# Side-chain replacements in a minibinder against a DUF4240 protein

The target is a DUF4240 domain-containing protein from Actinomycetes: MSMWLNLAKIDGELLESVRAKPDLIGAIFSEDGQAPAGLPSETDMFGYDYQAFSVIAEARAEAEHEGEGWRTCYPWFAAAIGETGENDIEEYEFGYGPAFVLDPAQVAAIAKGLMAEGWGFGATRQSPGSGAYEGFEDLGPFYAAAARDGKAVVGGVS

The starting design is a minibinder of 69 residues: MTLIQKIELYQKMMRDFADYVLVYKAAVENGESKEFQMKGLNFLKRYRQEMDELFAEIVEHAKEEIKNN

The two are predicted to dock like this:
């Protein structure tokens, strides 16, 4: 059984709609084939093995920081994958906890923080699909693109 | 990886790099700390090094394809 981190870039109007009607989160991450105007496309999506993030971050924290937990060492990484507990949408159960949202200012801060913490590159990268973000090394690029476009993010673990 | 897959990855890295540069420039314009500016610049340098290494791999792969055809 694997846990999957799902993120989608969304504009500010959709963020407000999600806050008002959390059930829209299901439509954002649905593969039903009907996409009302304003919903994110495949190129706005991120997906990767959720447990892998904590394993890699814990290993890095142990190598670089004595006795500090990875959430303390890498707060921007933790925020990027929804581990801060802030901004949860308690009304929407994603599968392994509530959904979370990040407004454009938070997204911009995370994009900067991921760069400063040094996330978003590595020795091996997945061959790109048609604009999908799939891989540990794609977390940084996902947030950088979202910040470039002034987007918010909605996510959760399924 | 095929030669075409390496080229596609390089093109993706070029787009991602451009996005990172925009994030960095915006952060500098908004008065980010000297600590961030140093870490961000080091990040961009390392990312560019990985792109250059991939480009070298592409060139060597292309030479092998020509030699074998």
């Amino acid at each position: 059984m694997s846990m999957w981190l799902n993120l989608a870039k969304i504009d500010g109007e959709l963020l407000e709609s999600v806050r008002a009607k959390p059930d829209l989160i299901g439509a954002i991450f649905s593969e039903d084939g009907q996409a009302p105007a304003g919903l994110p496309s495949e190129t706005d999506m991120f997906g990767y093995d959720y447990q892998a993030f904590s394993v890699i971050a814990e290993a890095r924290a142990e190598a670089e920081h004595e006795g500090e937990g990875w959430r303390t060492c890498y707060p921007w990484f933790a925020a990027a994958i929804g581990e801060t507990g802030e901004n949860d949408i308690e009304e929407y159960e994603f599968g392994y906890g509530p959904a979370f949202v990040l407004d454009p200012a938070q997204v911009a801060a995370i994009a900067k923080g991921l760069m400063a913490e040094g996330w978003g590159f590595g020795a091996t990268r997945q061959s790109p699909g048609s604009g999908a973000y799939e891989g540990f090394e794609d977390l940084g690029p996902f947030y950088a693109a979202a910040a470039r476009d002034g987007k918010a993010v909605v996510g959760g673990v399924s | 990886m095929t030669l075409i897959q390496k080229i596609e990855l390089y093109q993706k890295m070029m787009r991602d790099f451009a996005d990172y540069v925009l994030v960095y420039k915006a952060a500098v314009e908004n008065g980010e700390s000297k600590e961030f500016q140093m870490k961000g610049l080091n990040f961009l340098k390392r990312y560019r090094q990985e792109m250059d290494e991939l480009f070298a791999e592409i060139v060597e792969h292309a030479k092998e394809e020509i030699k074998n055809n």

The site spans two helical stretches of the target and the segment between them. Met115, Phe121, Pro141 and several alanines and glycines offer a nonpolar surface, while Lys112, Arg125, Asp138 and Arg148 supply charge. The binder meets it with two helices joined by a loop. Below, residues numbered above 100 belong to the target and all others to the binder.

All structures and effects described here come from computational prediction and assessment of the interface, not from measurement. Each candidate is made from, and compared with, the working design, meaning the best sequence up to that point.

## 1. E32D

The replacement E32D, in the binder's loop, is expected to help. Glu32 lies against the target's Lys112 and forms a salt bridge with it. The shorter Asp32 keeps the bridge without the packing, and binder Phe36 gains a contact with Gly113. A less flexible acid may hold the charge pair at lower cost. Asp32 is carried forward.

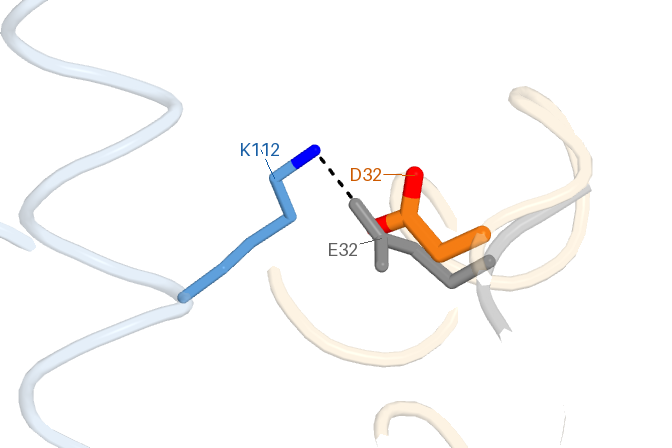
E32D beside Lys112, with the old side chain in gray, the new one in orange and the target in blue. These views use one predicted model apiece and draw its polar contacts as dashes; a bond that most other predictions lack is treated as absent in the text.

## 2. Y47F

On helix 2, Y47F is expected to hurt. Tyr47 rests against the target's Phe121, whereas Phe47 only grazes that ring and Gly120. Since the side chains differ by a hydroxyl alone, that group may help to seat the ring against the target loop. Tyr47 stays.

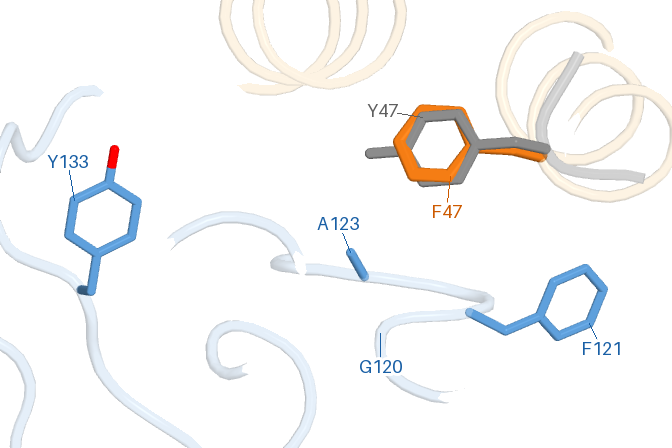
Y47F with target residues Gly120, Phe121, Ala123 and Tyr133.

## 3. L44D/L54F

Together, L44D/L54F are expected to hurt badly. In the working design, these helix 2 leucines have different roles: Leu44 contacts Met115, and Leu54 just reaches Arg125. The candidate cannot be placed reliably on the target. A carboxylate facing nonpolar methionine is a plausible cause, but its effect cannot be separated from that of the bulkier Phe54. Neither replacement is kept.

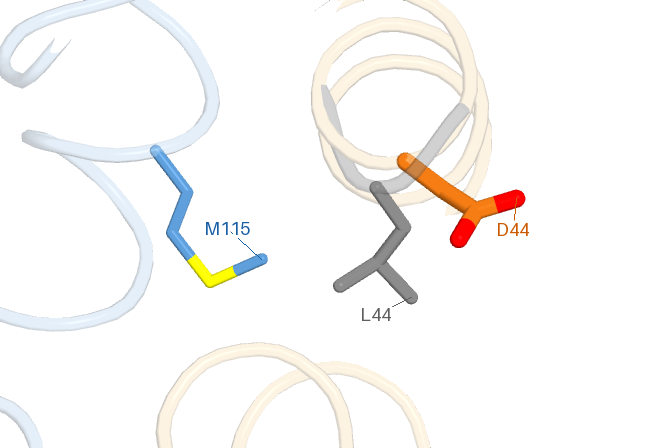
L44D near target Met115, with the candidate overlaid on the working design's pose.

## 4. A27L

A27L, on helix 1, is expected to hurt. Both alanine and leucine touch Lys112, so the added bulk finds no new partner, and a salt bridge elsewhere, between binder Glu53 and Arg125, disappears. There may be too little room for leucine beside the lysine, although the contacts do not establish this. The replacement is dropped.

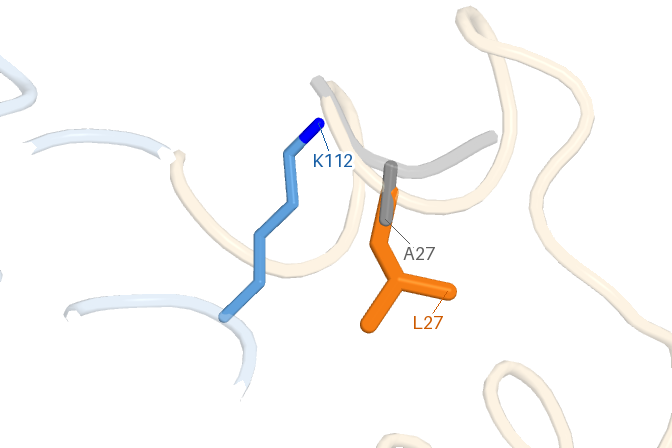
A27L next to target Lys112.

## 5. D19S

The helix 1 candidate D19S is expected to hurt. Asp19 lies against Ala144 and Arg148 and pairs with the arginine's charge. Ser19 still touches Ala144 but offers Arg148 only a hydrogen bond. A neutral hydroxyl is probably a poorer partner for guanidinium than a carboxylate, and Asp19 is retained.

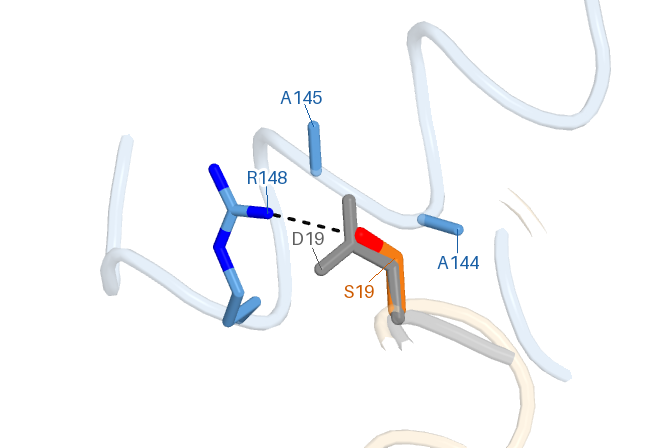
D19S with target residues Ala144, Ala145 and Arg148.

## 6. F36L

With F36L, a smaller side chain on helix 2 is expected to help. Phe36 spans Lys112, Gly113 and Ala116, while Leu36 reaches only Lys112. The Glu53 bridge to Arg125 is also lost, as with A27L, so that loss alone does not decide an outcome. Nothing in these reduced contacts explains the gain. Leu36 joins Asp32 in the working design.

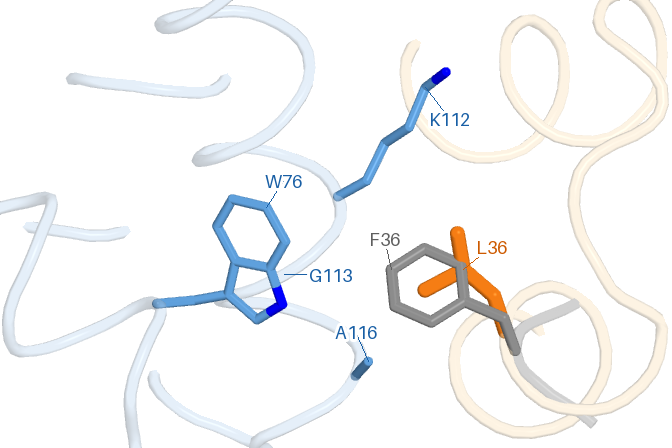
F36L with nearby target residues, including Lys112, Gly113 and Ala116.

## 7. Y20E/E50D

The pair Y20E/E50D is expected to hurt severely. Tyr20, on helix 1, sits among Met115, Gly140, Pro141 and Ala144. Glu50, on helix 2, touches Phe121 and forms a salt bridge with Arg125. With both replaced, no dependable bound arrangement emerges. Charge on a nonpolar patch, the shorter reach of Asp50, or both could be responsible, and the pair is discarded.

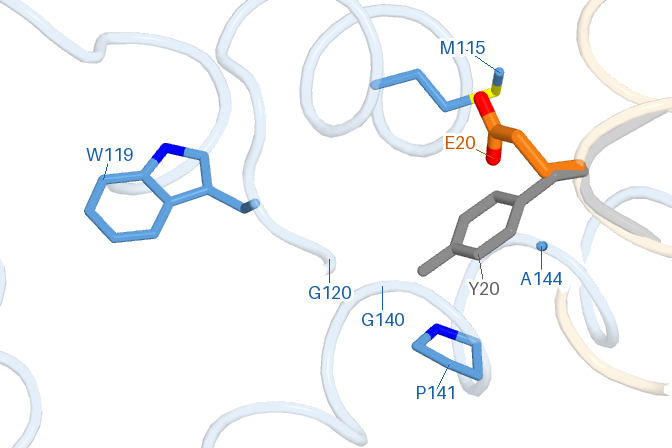
Y20E overlaid on the working design's pose, among target residues including Met115, Gly140, Pro141 and Ala144.

## 8. D19F/K39W

Introducing two aromatics, D19F/K39W, is expected to hurt greatly. Phenylalanine cannot reproduce the salt bridge from Asp19 to Arg148, and tryptophan puts a large rigid ring where the flexible Lys39 of helix 2 meets Ala116. The binder's position becomes uncertain. Losing the acid fits the result for D19S, but the share due to each replacement is unknown. The working design is unchanged.

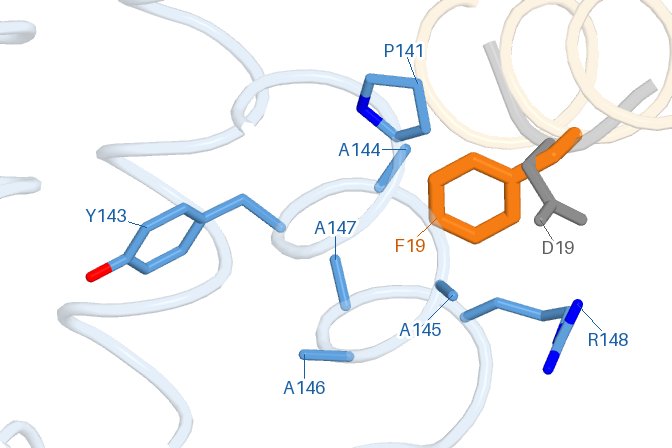
D19F superimposed on the working design's pose, near target residues including Ala144, Ala145 and Arg148.

## 9. D32K

The charge reversal D32K is expected to hurt badly. It removes the loop's salt bridge to Lys112 and leaves no credible model of the complex. Repulsion between two lysines is a natural explanation, though simply losing the attraction might be enough. Asp32 remains.

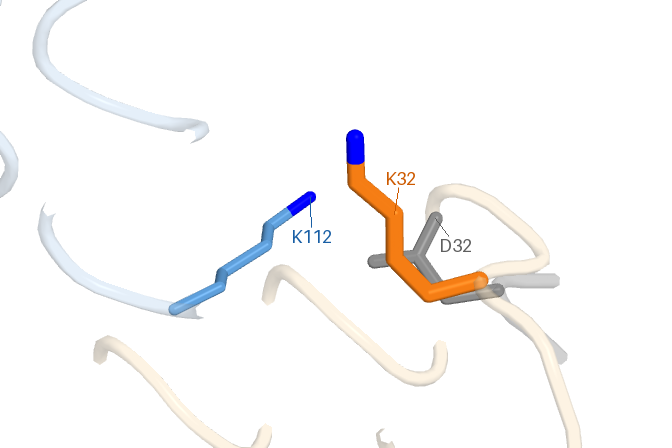
D32K beside target Lys112, shown in the working design's pose.

## 10. D16V/F43I

D16V/F43I is expected to hurt by a wide margin. On helix 1, Val16 preserves the contact with Pro141 and removes a negative charge close to the target's Asp138, which looks favorable in principle. On helix 2, Ile43 keeps Met115 and Gly118 but loses Phe121.

Elsewhere, Leu36 leaves Lys112, Leu44 leaves Met115 and the Glu50 bridge to Arg125 breaks, while Gln5 picks up Pro128. This suggests that helix 2 is unsettled without the ring at position 43, although the pair cannot isolate that cause. Both replacements are set aside.

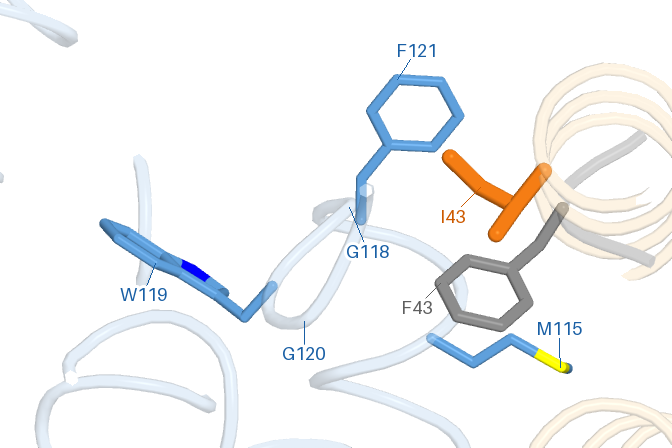
F43I with target residues Met115, Gly118, Trp119, Gly120 and Phe121.

## 11. M14Q

M14Q is expected to make little difference. Neither methionine nor glutamine at this helix 1 position has a persistent contact with the target, which probably explains why the change in polarity is tolerated. The working design keeps Met14.

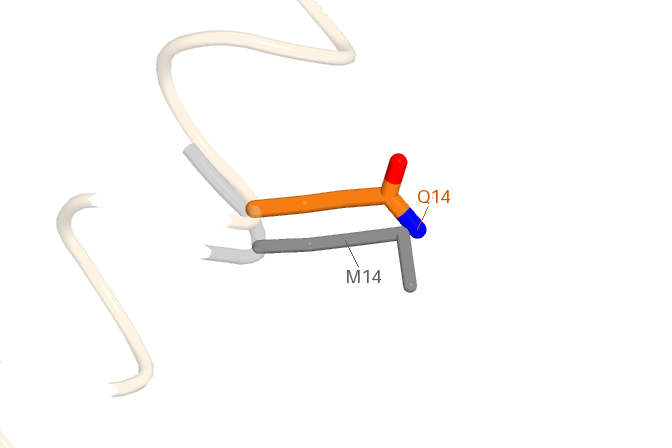
M14Q, with no target residue near enough to be drawn.

## 12. Y24F

Y24F, on helix 1, is expected neither to help nor to hurt appreciably. Either ring merely brushes Met115. The hydroxyl appears dispensable at this marginal contact, unlike that of Tyr47, so the same chemical change can carry different costs in different places. Tyr24 stays.

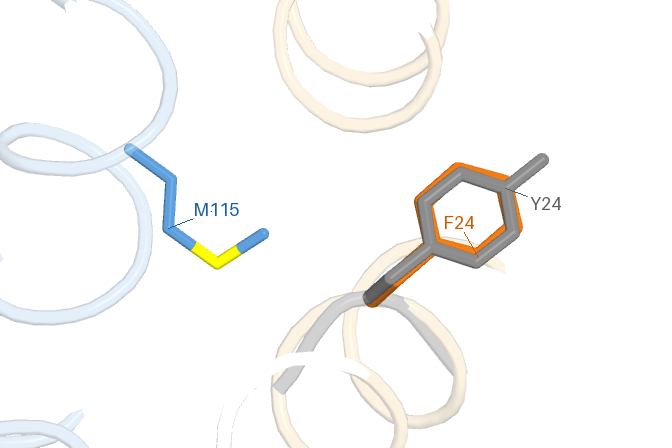
Y24F near target Met115.

## 13. D32Q

Placing an amide in the loop, D32Q, is expected to hurt severely. Glutamine cannot form the salt bridge that Asp32 makes with Lys112, and the candidate has no reliable placement on the target. Because the similarly sized glutamate is tolerated while glutamine and lysine are not, negative charge appears to matter more here than length. Asp32 is retained.

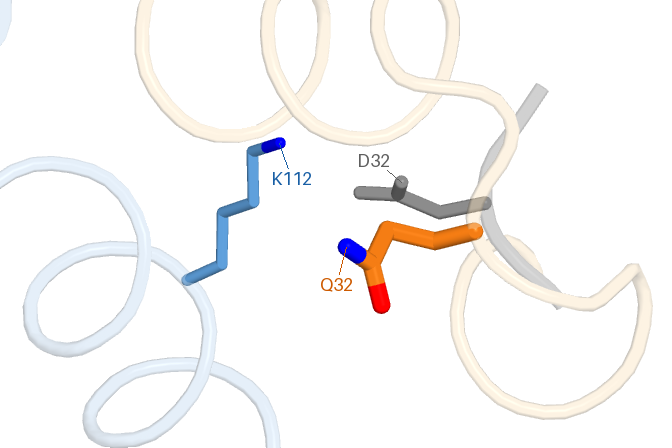
D32Q beside target Lys112, overlaid on the working design's pose.

## 14. Y47W

Enlarging a helix 2 ring through Y47W is expected to hurt. Trp47 lies against Gly120 instead of Phe121, and the contacts of Leu36 with Lys112 and of Leu44 with Met115 disappear. Phenylalanine and tryptophan both give up packing with Phe121, suggesting that aromatic character alone is insufficient and that tyrosine's particular shape suits this spot. The replacement is not kept.

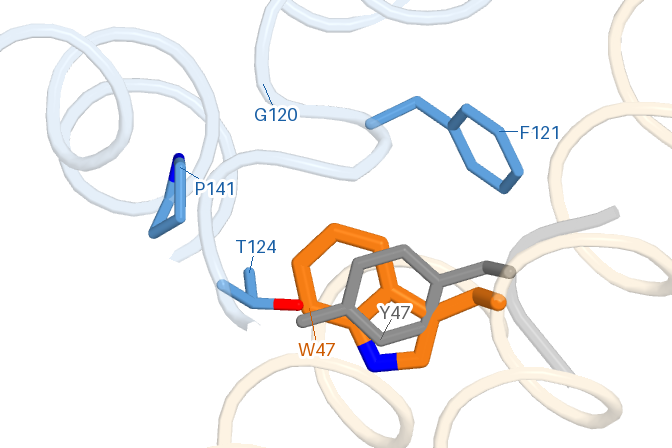
Y47W with target residues Gly120, Phe121, Thr124 and Pro141.

## 15. Y20N

Y20N is expected to hurt greatly. The broad contact of Tyr20 with Met115, Gly140, Pro141 and Ala144 gives way to a hydrogen bond from Asn20 to the backbone of Gly120. On helix 1, Leu9, Lys12 and Asp19 gain contacts with Pro128, Ala123 and Ala145, respectively. On helix 2, Leu36 loses Lys112, Phe43 loses Gly118 and Leu44 loses Met115.

The binder seems to shift once the ring is gone. Consistent with the Y20E pair, a smaller polar residue appears unable to substitute for this nonpolar packing. Tyr20 remains.

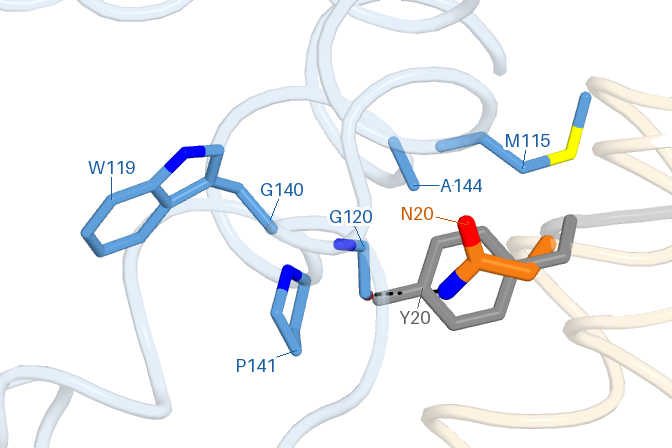
Y20N among target residues Met115, Trp119, Gly120, Gly140, Pro141 and Ala144.

## 16. A27S/N30D

Near the end of helix 1, A27S/N30D is expected to help. Ser27 touches Lys112 as alanine does, with little added bulk. Asn30 scarcely reaches that lysine, whereas Asp30 forms a salt bridge with it, alongside Asp32. The new charge pair is a plausible source of the gain, but neither replacement is tested alone. Both enter the working design.

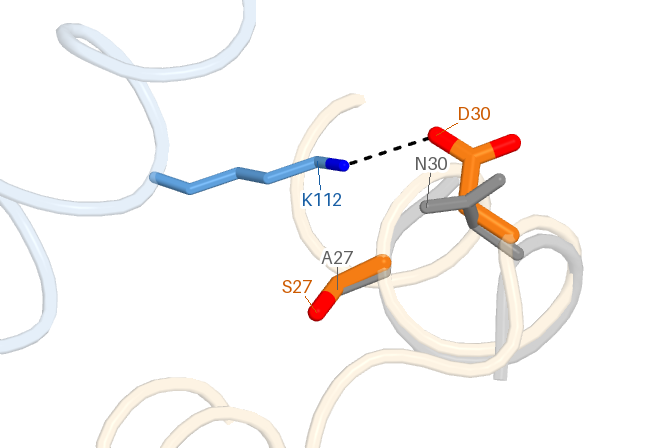
A27S/N30D beside target Lys112.

## 17. F43L

On helix 2, F43L is expected to hurt badly. Leu43 maintains the contacts with Met115 and Gly118 but not with Phe121, and binder Asp16 comes close to the like charge of Asp138. Isoleucine loses the same aromatic partner in D16V/F43I. Here the change stands alone, supporting the inference that position 43 needs the reach or flat face of a ring. Phe43 is kept.

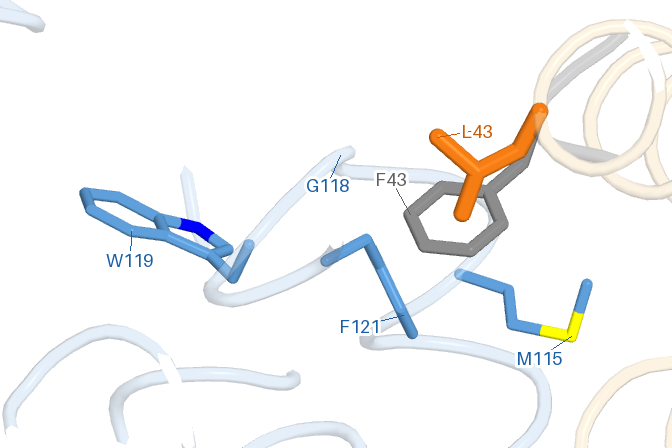
F43L with target residues Met115, Gly118, Trp119 and Phe121.

## The final design and the target's preferences

The best design overall carries A27S/N30D/E32D/F36L: MTLIQKIELYQKMMRDFADYVLVYKASVEDGDSKELQMKGLNFLKRYRQEMDELFAEIVEHAKEEIKNN

Together these replacements are expected to help greatly relative to the start, and the interface is predicted with confidence. All four lie in or near the loop joining the binder's helices.

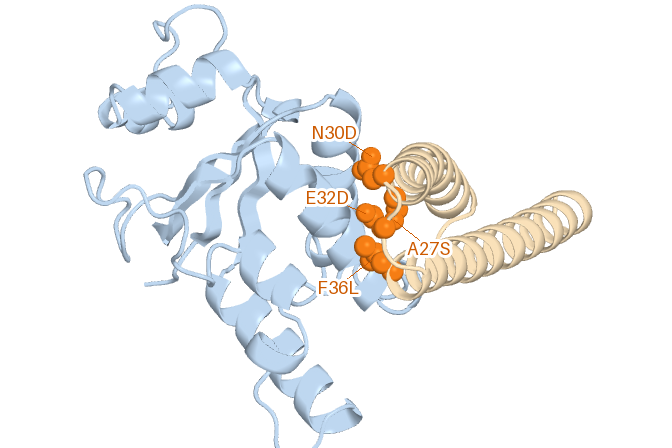
The final complex, with the target in pale blue, the binder in pale orange and the side chains of A27S/N30D/E32D/F36L as orange spheres.

The predictions favor an aromatic center. Binder Tyr20 covers the patch formed by Met115, Gly140, Pro141 and Ala144, Phe43 reaches from Met115 to Phe121, and Tyr47 also leans on Phe121. Val23 and Leu44 add nonpolar contact around Met115. Small polar residues at position 20, aliphatic ones at 43, and phenylalanine or tryptophan at 47 are disfavored. Charge at 44 is also suspect, though that evidence comes from a paired replacement.

Around this center, the predictions favor acids facing the target's basic residues. Asp19 pairs with Arg148, and Asp30 and Asp32 pair with Lys112. Glu50, Glu53 and Glu57 form bridges to Arg125 in the final model, although none is tested individually. Positions 14 and 24 tolerate the replacements tried. Near Lys112, the preferred side chains are compact: a small residue at 27, leucine rather than phenylalanine at 36, and above all aspartate at 32, where neutralizing or reversing the charge is expected to hurt severely.